The site on this bacterial glycosyl transferase family 28 C-terminal domain-containing protein posed a mixed chemical problem. A binder had to cover nonpolar side chains on several helices while accommodating the histidines, charged groups and loop backbone around them.

The target sequence was: MIFVTVGTHEQPFNRLLLEVDRLIETEKIKEEVYMQTGFSTYIPKFCAFSPLIPFAKFMEMINKARIIITHGGPGSIMPVLYQNKVPIVVPRQKKFREHVDDHQVTFCRHLEYKGRILAVYEIEELEQKIINYDSLITKMKSTLYYPEKEQYLASIINNLEKHINKLFFQKFSSL

The starting design was a three-helix minibinder of 65 residues: DEEEEIELKKYIKRILRKVKEKGLSISAFISDIFGTREKFPHNEDLIDEFVEAFIEQLDEKEEEN

Predicted starting complex, target first:
């Protein structure tokens, strides 16, 4: 099955939902599709969907799916990489009014360079990534992304703590 | 909104403290971090910025070894 997820950012991501729904309608996708649609305004016509799903169901869908198609949010990508799967990532872009800036594009390019994802910047490329998915991921080195990284978590935890303090420092009032 | 960001910061710091004090597995850490998105749905960008740092630092540490 194919799992599509767009996160919970309030700006719509209809560009992705429309294209996947079109690919179902035109029989380019013949397997079951489930969409987590978030705050997008397009209502899928050819597959099951829900705006929001609980964590347990999200993890179930990642585990069951042959292909995960996700927006460029690191929080949605992280669980997929942890399951040692290669997601198709369609980053939200400012020019389509999908986000306030292009930070998802920048992060997507990083992961693409590292060989962790199949990136789609122009939605017309999505069909080819889906049709050729098995062939495309065979060319990528399969590594256990997070299980082999377990030993590194403790070594970076202090840096993460420093990072969160810096990240929120400028947002809080001083008294 | 500002109060919600303060609570999010506290929540993530609590997760980090679990790792430091109890040796939380990477599986449990990922589960807890994803749970913050469910609890703080209007703060996805801040959560994502933290998760981005997590992924990048793991990648950097791997390259060192």
């Amino acid at each position: 099955m194919i799992f599509v997820t767009v996160g919970t950012h309030e700006q719509p991501f209809n560009r992705l939902l429309l294209e996947v729904d079109r690919l179902i309608e035109t029989e380019k996708i013949k397997e079951e599709v489930y969409m987590q649609t978030g705050f997008s305004t397009y209502i899928p016509k050819f597959c099951a969907f829900s705006p929001l799903i609980p964590f347990a169901k999200f993890m179930e869908m990642i585990n069951k799916a042959r292909i995960i198609i996700t927006h460029g949010g690191p929080g949605s990508i992280m669980p997929v990489l942890y399951q040692n799967k290669v997601p198709i990532v369609v980053p939200r872009q400012k020019k389509f009014r999908e986000h306030v800036d292009d930070h998802q594009v920048t992060f997507c390019r990083h992961l693409e360079y590292k060989g962790r994802i199949l990136a789609v910047y122009e939605i017309e490329e999505l069909e080819q990534k889906i049709i050729n998915y098995d062939s495309l991921i065979t060319k990528m080195k399969s590594t256990l992304y997070y299980p082999e990284k377990e030993q590194y978590l403790a070594s970076i935890i202090n840096n993460l703590e420093k990072h969160i303090n810096k990240l929120f420092f400028q947002k809080f009032s001083s008294l | 909104d500002e109060e919600e960001e303060i609570e999010l910061k506290k929540y993530i710091k609590r997760i980090l403290r679990k790792v430091k004090e109890k040796g939380l597995s990477i599986s449990a850490f990922i589960s807890d971090i994803f749970g913050t998105r469910e609890k703080f749905p209007h703060n996805e960008d801040l959560i994502d910025e933290f998760v981005e740092a997590f992924i990048e630092q793991l990648d950097e540490k791997e390259e060192e070894n």

All structures and effects on binding were computed predictions, plausible but never measured. Each variant was made from the running best and compared with it.

The substitution V19→M lengthened a side chain in binder helix 1 that rested on target L153 and I157. It was predicted to improve binding and was carried forward. The methionine only grazed the same two residues, but binder L24, in the adjoining loop, now lay against target Y146 and P147 and formed a backbone hydrogen bond to Y146. This loop contact may have outweighed the losses elsewhere, which included hydrogen bonds to target E150 and N158.

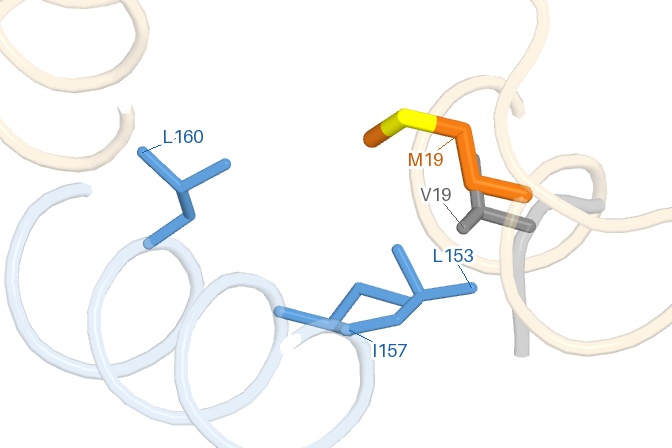
V19→M, with the old side chain in gray, the new one in orange, and target L153, I157 and L160 in blue. Only one of the repeated predictions is pictured each time, with dashes for its possible hydrogen bonds; the text goes by what most predictions agree on, which may be fewer bonds.

R37→M removed a charge from helix 2, where the arginine brushed target G7, T8, G75 and S76. The change was predicted to be neutral and was not kept. Methionine retained only a light touch on G75, suggesting that the arginine had contributed little on balance.

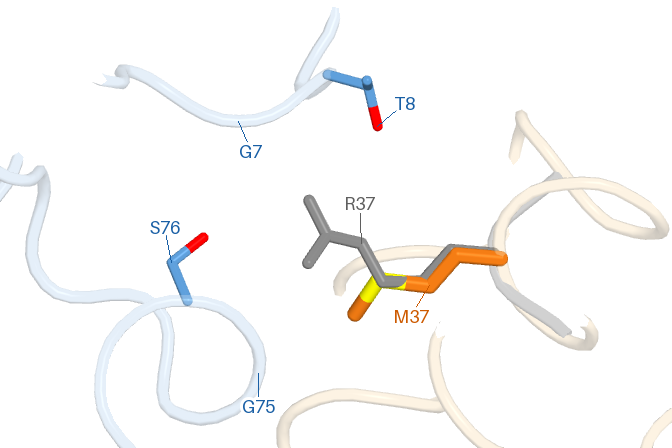
R37→M beside target G7, T8, G75 and S76.

L16→Q + E44→F altered a helix 1 leucine lying on target L160 and E161, and a helix 3 glutamate hydrogen-bonded to target T8 and H9. The pair was predicted to impair binding severely. No reliable pose emerged, so new contacts could not be assigned. Either a polar amide on a nonpolar surface or a phenyl ring unable to keep the hydrogen bonds could have been responsible.

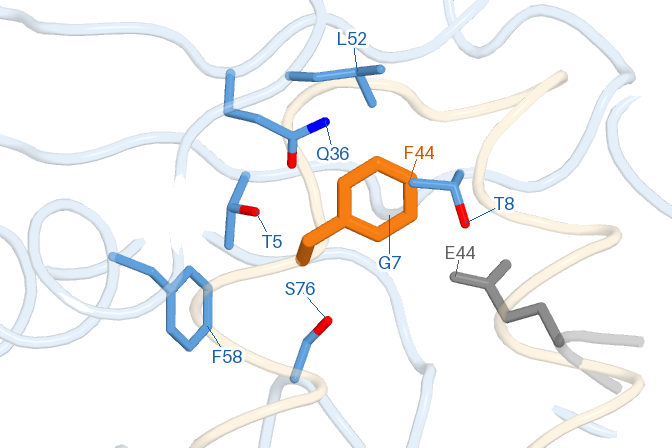
E44→F laid onto the earlier design's pose, with target residues including T8, Q36, L52 and F58.

M19→K + D45→K placed lysines where methionine had grazed target L153 and I157 and where a helix 3 aspartate had hydrogen-bonded to target H99. This variant was predicted to be highly deleterious. Binder K45 formed a salt bridge with target D101 and leaned on H103, but K19 found no stable partner, and binder L24 let go of target Y146. A charge beside the nonpolar patch may have cost more than the salt bridge returned, although the substitutions were not separated.

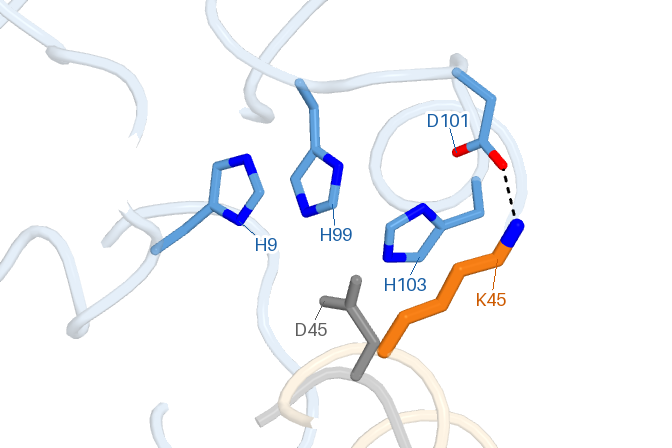
D45→K with target H9, H99, D101 and H103.

A53→K enlarged a helix 3 residue that sat against target H163, and was predicted to be harmful. The lysine reached target L160 as well as H163, while binder L24 lost its hydrogen bond to Y146 and its contact with P147, and binder E52 left target H103. The longer side chain probably shifted the binder's seating at the expense of distant contacts.

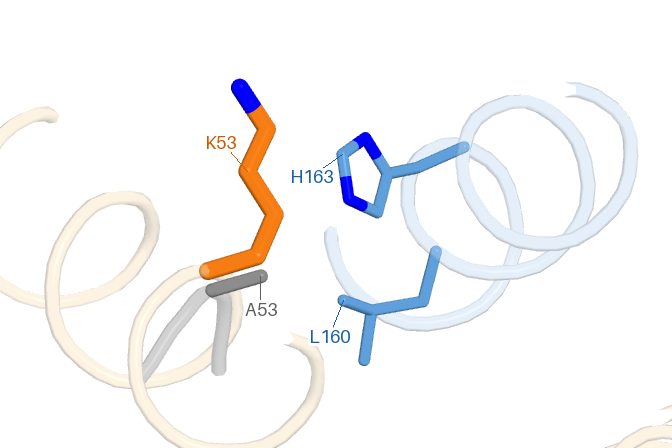
A53→K next to target L160 and H163.

E5→A + L16→Y changed two helix 1 residues, the first touching target F168 and the second L160 and E161. Together they were predicted to impair binding. Alanine contacted target F168 and F172, and tyrosine met I157, E161 and I164, with a hydrogen bond to E161. However, position 16 no longer touched target L160, and binder L24 detached from Y146 and P147. The bulky ring may have been accommodated only by displacing the loop.

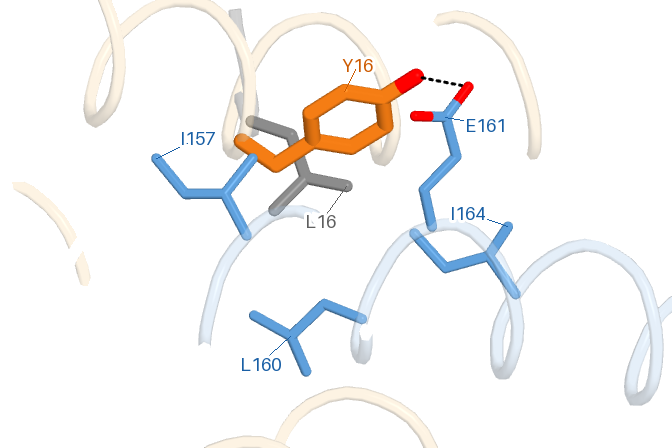
L16→Y among target I157, L160, E161 and I164.

F34→I + R37→A shortened two helix 2 side chains: a phenylalanine lying against target P54, F55 and F58, and the arginine that skimmed G7, T8, G75 and S76. The combination was predicted to be very harmful. Isoleucine kept F55 but otherwise touched G75 and P79, alanine had no lasting contact, and binder L24 again lost Y146 and P147. Since the arginine had seemed dispensable, loss of aromatic packing was a plausible cause, though alanine at 37 was never tested alone.

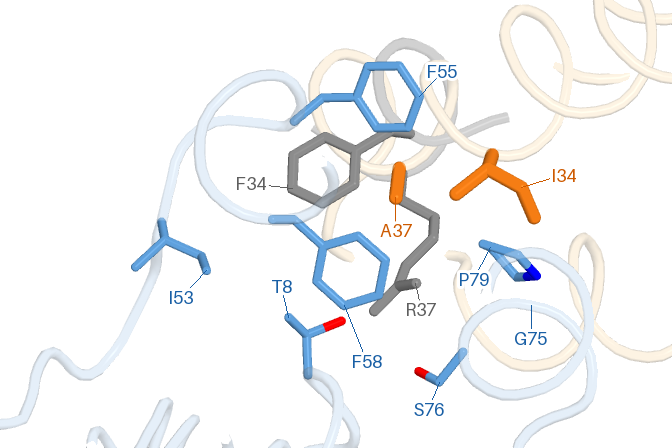
F34→I + R37→A with target residues including F55, F58, G75 and P79.

L16→K put a charge in place of the leucine that covered target L160 and E161. This single substitution was predicted to be strongly deleterious, and the binder could no longer be placed with confidence. Any attraction to E161 apparently could not repay the burial of an amine. Together with the glutamine and tyrosine variants, this pointed to a need for a medium-sized nonpolar side chain.

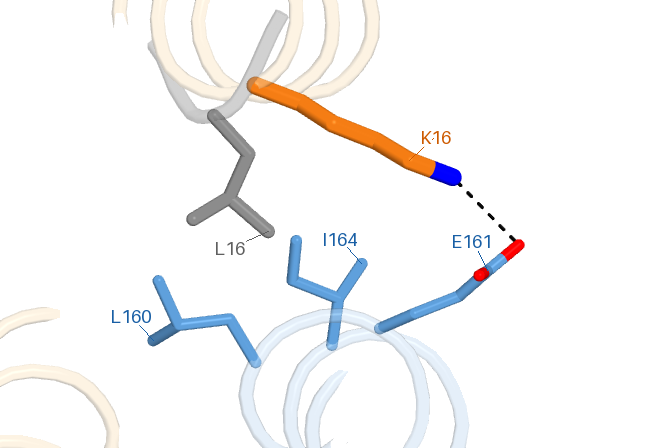
L16→K near target L160, E161 and I164.

I12→L + I26→Q replaced one isoleucine in helix 1, against target I164 and F168, and another in helix 2, against M78, Y82 and Y146. The pair was predicted to be beneficial, and both substitutions entered the running best. Leucine kept the same partners, and glutamine kept M78 and Y82. Binder K9 and K13 also settled onto target I164, and binder I30 onto M78. Closer seating of both helices was a likely explanation, but neither substitution could be credited alone.

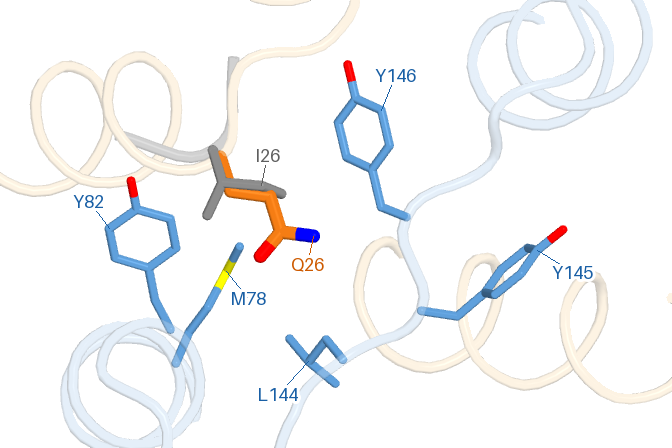
I26→Q with target M78, Y82, L144, Y145 and Y146.

I6→K + K20→R involved two helix 1 residues, one in marginal contact with target F172 and the other resting on I157. The variant was predicted to be harmless but offered no advantage, so the running best stood. Binder K6 had no consistent partner, while R20 kept I157 and added a hydrogen bond to target N158 and a salt bridge with E161. Such polar pairs may have gained little over their interactions with water.

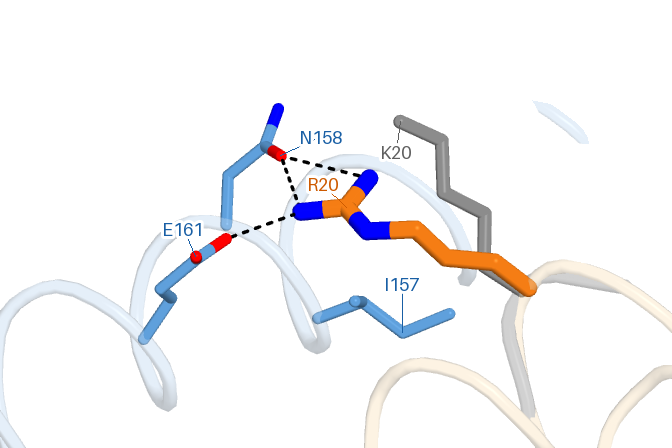
K20→R alongside target I157, N158 and E161.

R37→M + E44→R removed the arginine lightly touching target G7, T8, G75 and S76, and reversed the charge of the residue hydrogen-bonded to T8 and H9. This combination was predicted to be helpful and became the running best. Binder R44 lay along T8 and H9 and hydrogen-bonded to T8, while M37 just reached G75. Binder D48 gained a hydrogen bond to target H9, I30 reached M59 and E56 reached H110, although F50 lost L160. Because R37→M had been neutral in an earlier background, the gain probably came from R44 or from the pairing, which avoided having two arginines near T8.

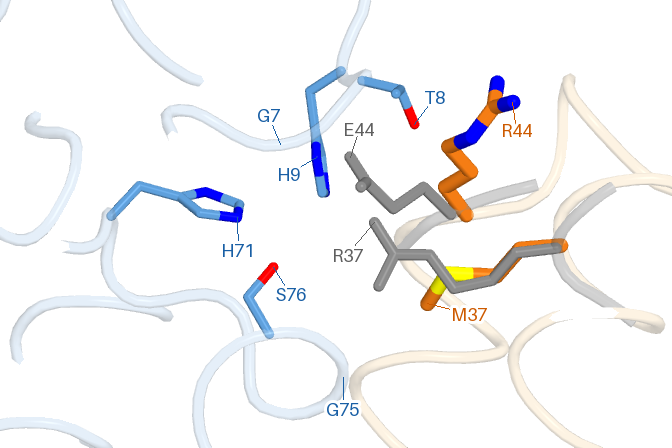
R37→M + E44→R with target G7, T8, H9, H71, G75 and S76.

G23→V added a branched side chain to a binder loop glycine that scarcely contacted target L153. It was predicted to impair binding greatly. Valine made no persistent contact, and neighboring L24 lost its hold on target Y146 and P147, while binder K20 and K22 formed salt bridges with target E161 and E150, respectively. Glycine allows backbone angles that valine disfavors, and the loop probably needed them to present L24.

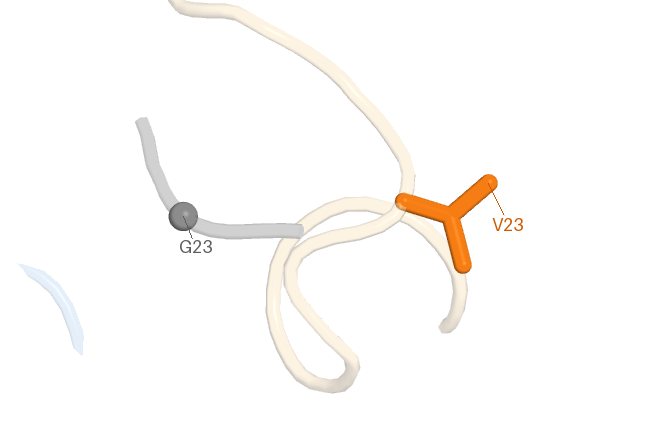
G23→V, with the old binder laid onto the new pose and no target residue close enough to draw.

F50→G + E62→I stripped helix 3 of a ring touching target I164 and of a glutamate that paired with R116 and lay against Y145. The effect was predicted to be severely deleterious, and no trustworthy pose remained. Glycine could have left a cavity and weakened the helix, while isoleucine could not preserve the salt bridge; their shares were unresolved.

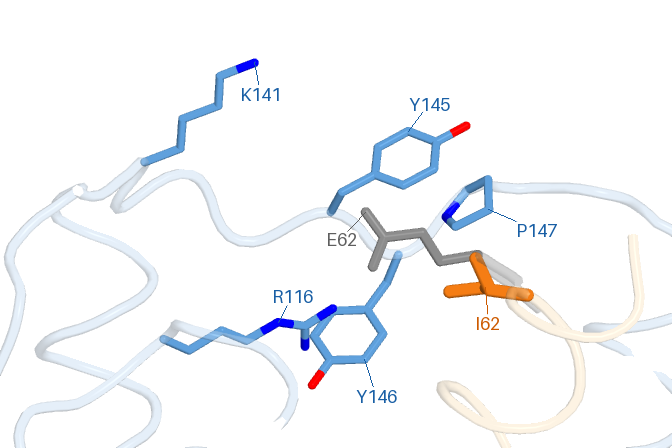
E62→I with target R116, K141, Y145, Y146 and P147.

L58→F + E63→D enlarged a helix 3 residue seated on target L144 and P147 and shortened one salt-bridged to K114. This variant was predicted to be very harmful. Phenylalanine spread over target Y145, Y146, P147 and I156 but left L144, and aspartate had no steady partner. Binder F54 lost target I156, Q26 lost M78, and D48 lost its hydrogen bond to H9. Crowding by the ring, the shorter reach of the acid, or both could have accounted for the result.

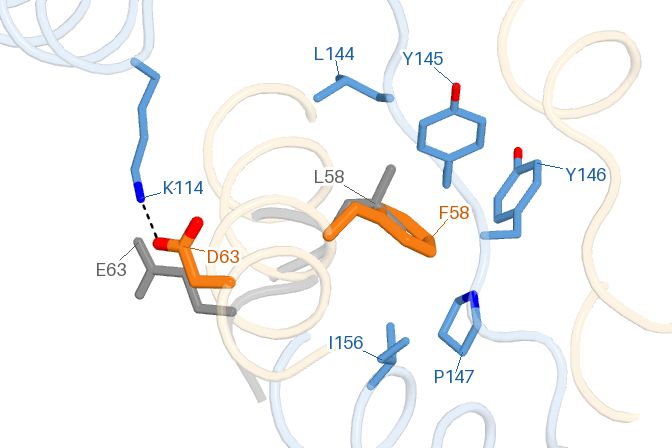
L58→F + E63→D with target K114, L144, Y145, Y146, P147 and I156.

Q57→V + E62→A made two helix 3 residues nonpolar. The glutamine had touched target I156, N159 and L160 and hydrogen-bonded to N159, and the glutamate had engaged R116 and Y145. Binding was predicted to be greatly impaired, with a pose too uncertain to interpret. Both variants lacking binder E62 had fared this way, which implicated its salt bridge without isolating it.

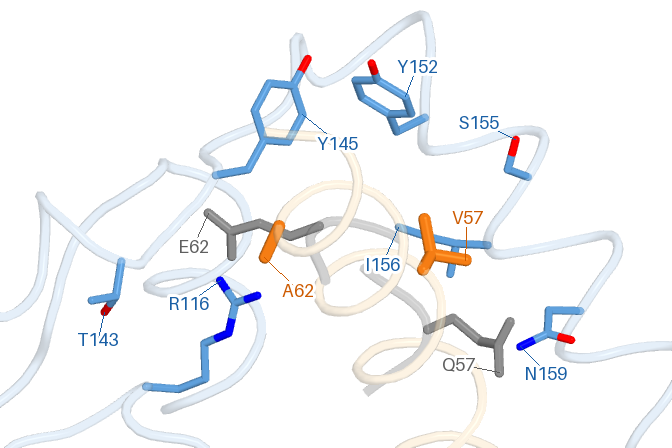
Q57→V + E62→A with target residues including R116, Y145, I156 and N159.

K9→I + Q26→I replaced a helix 1 lysine lying on target I164 and F168, and restored isoleucine where glutamine touched M78 and Y82 and, by then, hydrogen-bonded to the Y145 backbone. The pair was predicted to be strongly deleterious. Binder I9 kept the lysine's partners, but E5, L8 and L12 all lost target F168. Binder I26 touched Y82 and Y146, without M78 or the hydrogen bond. Either a shift of helix 1 or the missing amide might have been the cause.

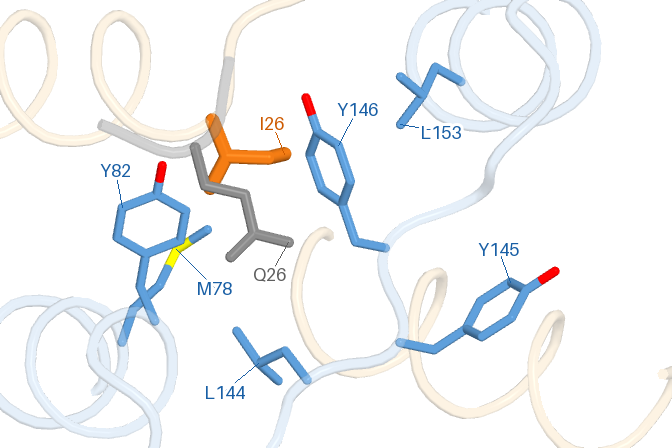
Q26→I with target M78, Y82, L144, Y145, Y146 and L153.

The best design overall carried I12→L + V19→M + I26→Q + R37→M + E44→R. Together these were predicted to improve binding greatly over the start, and the interface was modelled with confidence.

Its sequence was: DEEEEIELKKYLKRILRKMKEKGLSQSAFISDIFGTMEKFPHNRDLIDEFVEAFIEQLDEKEEEN

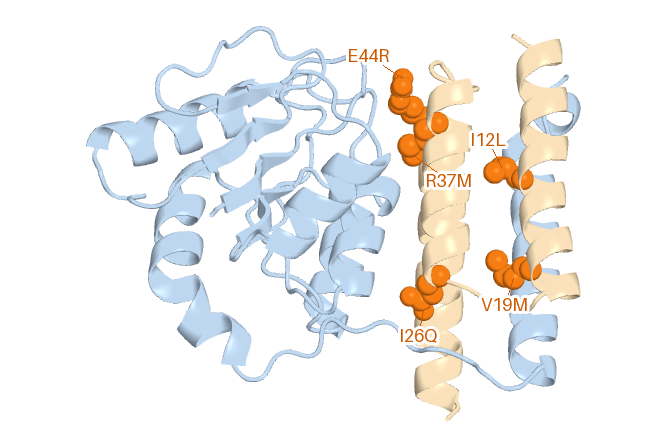
The final complex, with the target in pale blue, the binder in pale orange, and side chains that differ from the start as orange spheres.

The predictions favored a binder that covered two nonpolar regions with closely fitting side chains. Binder L12, L16, M19, F50 and F54 lined the target helix running from L153 to F168, while I30, F34, V51 and I55 covered the surface around target F55, P74 and M78. Position 16 did best with leucine and position 19 with methionine. Glycine at 23 appeared to let L24 meet target Y146 and P147, a contact that weakened or vanished in several harmful variants.

Around these regions, the favored design used polar side chains of suitable reach: Q26 to the target Y145 backbone, R44 to T8, D45 and D48 to H9, Q57 to N159, and E62 and E63 to R116 and K114. Those preferences rested on modelled contacts and paired substitutions, and so were less certain. Positions 6, 20 and 37 tolerated some change. The predictions argued against lysine at 16 or 53 and valine at 23, and more tentatively against charge at 19, larger rings at 16 or 58, and loss of the rings at 34 or 50. Added salt bridges were not expected to compensate for disturbed packing or a detached loop.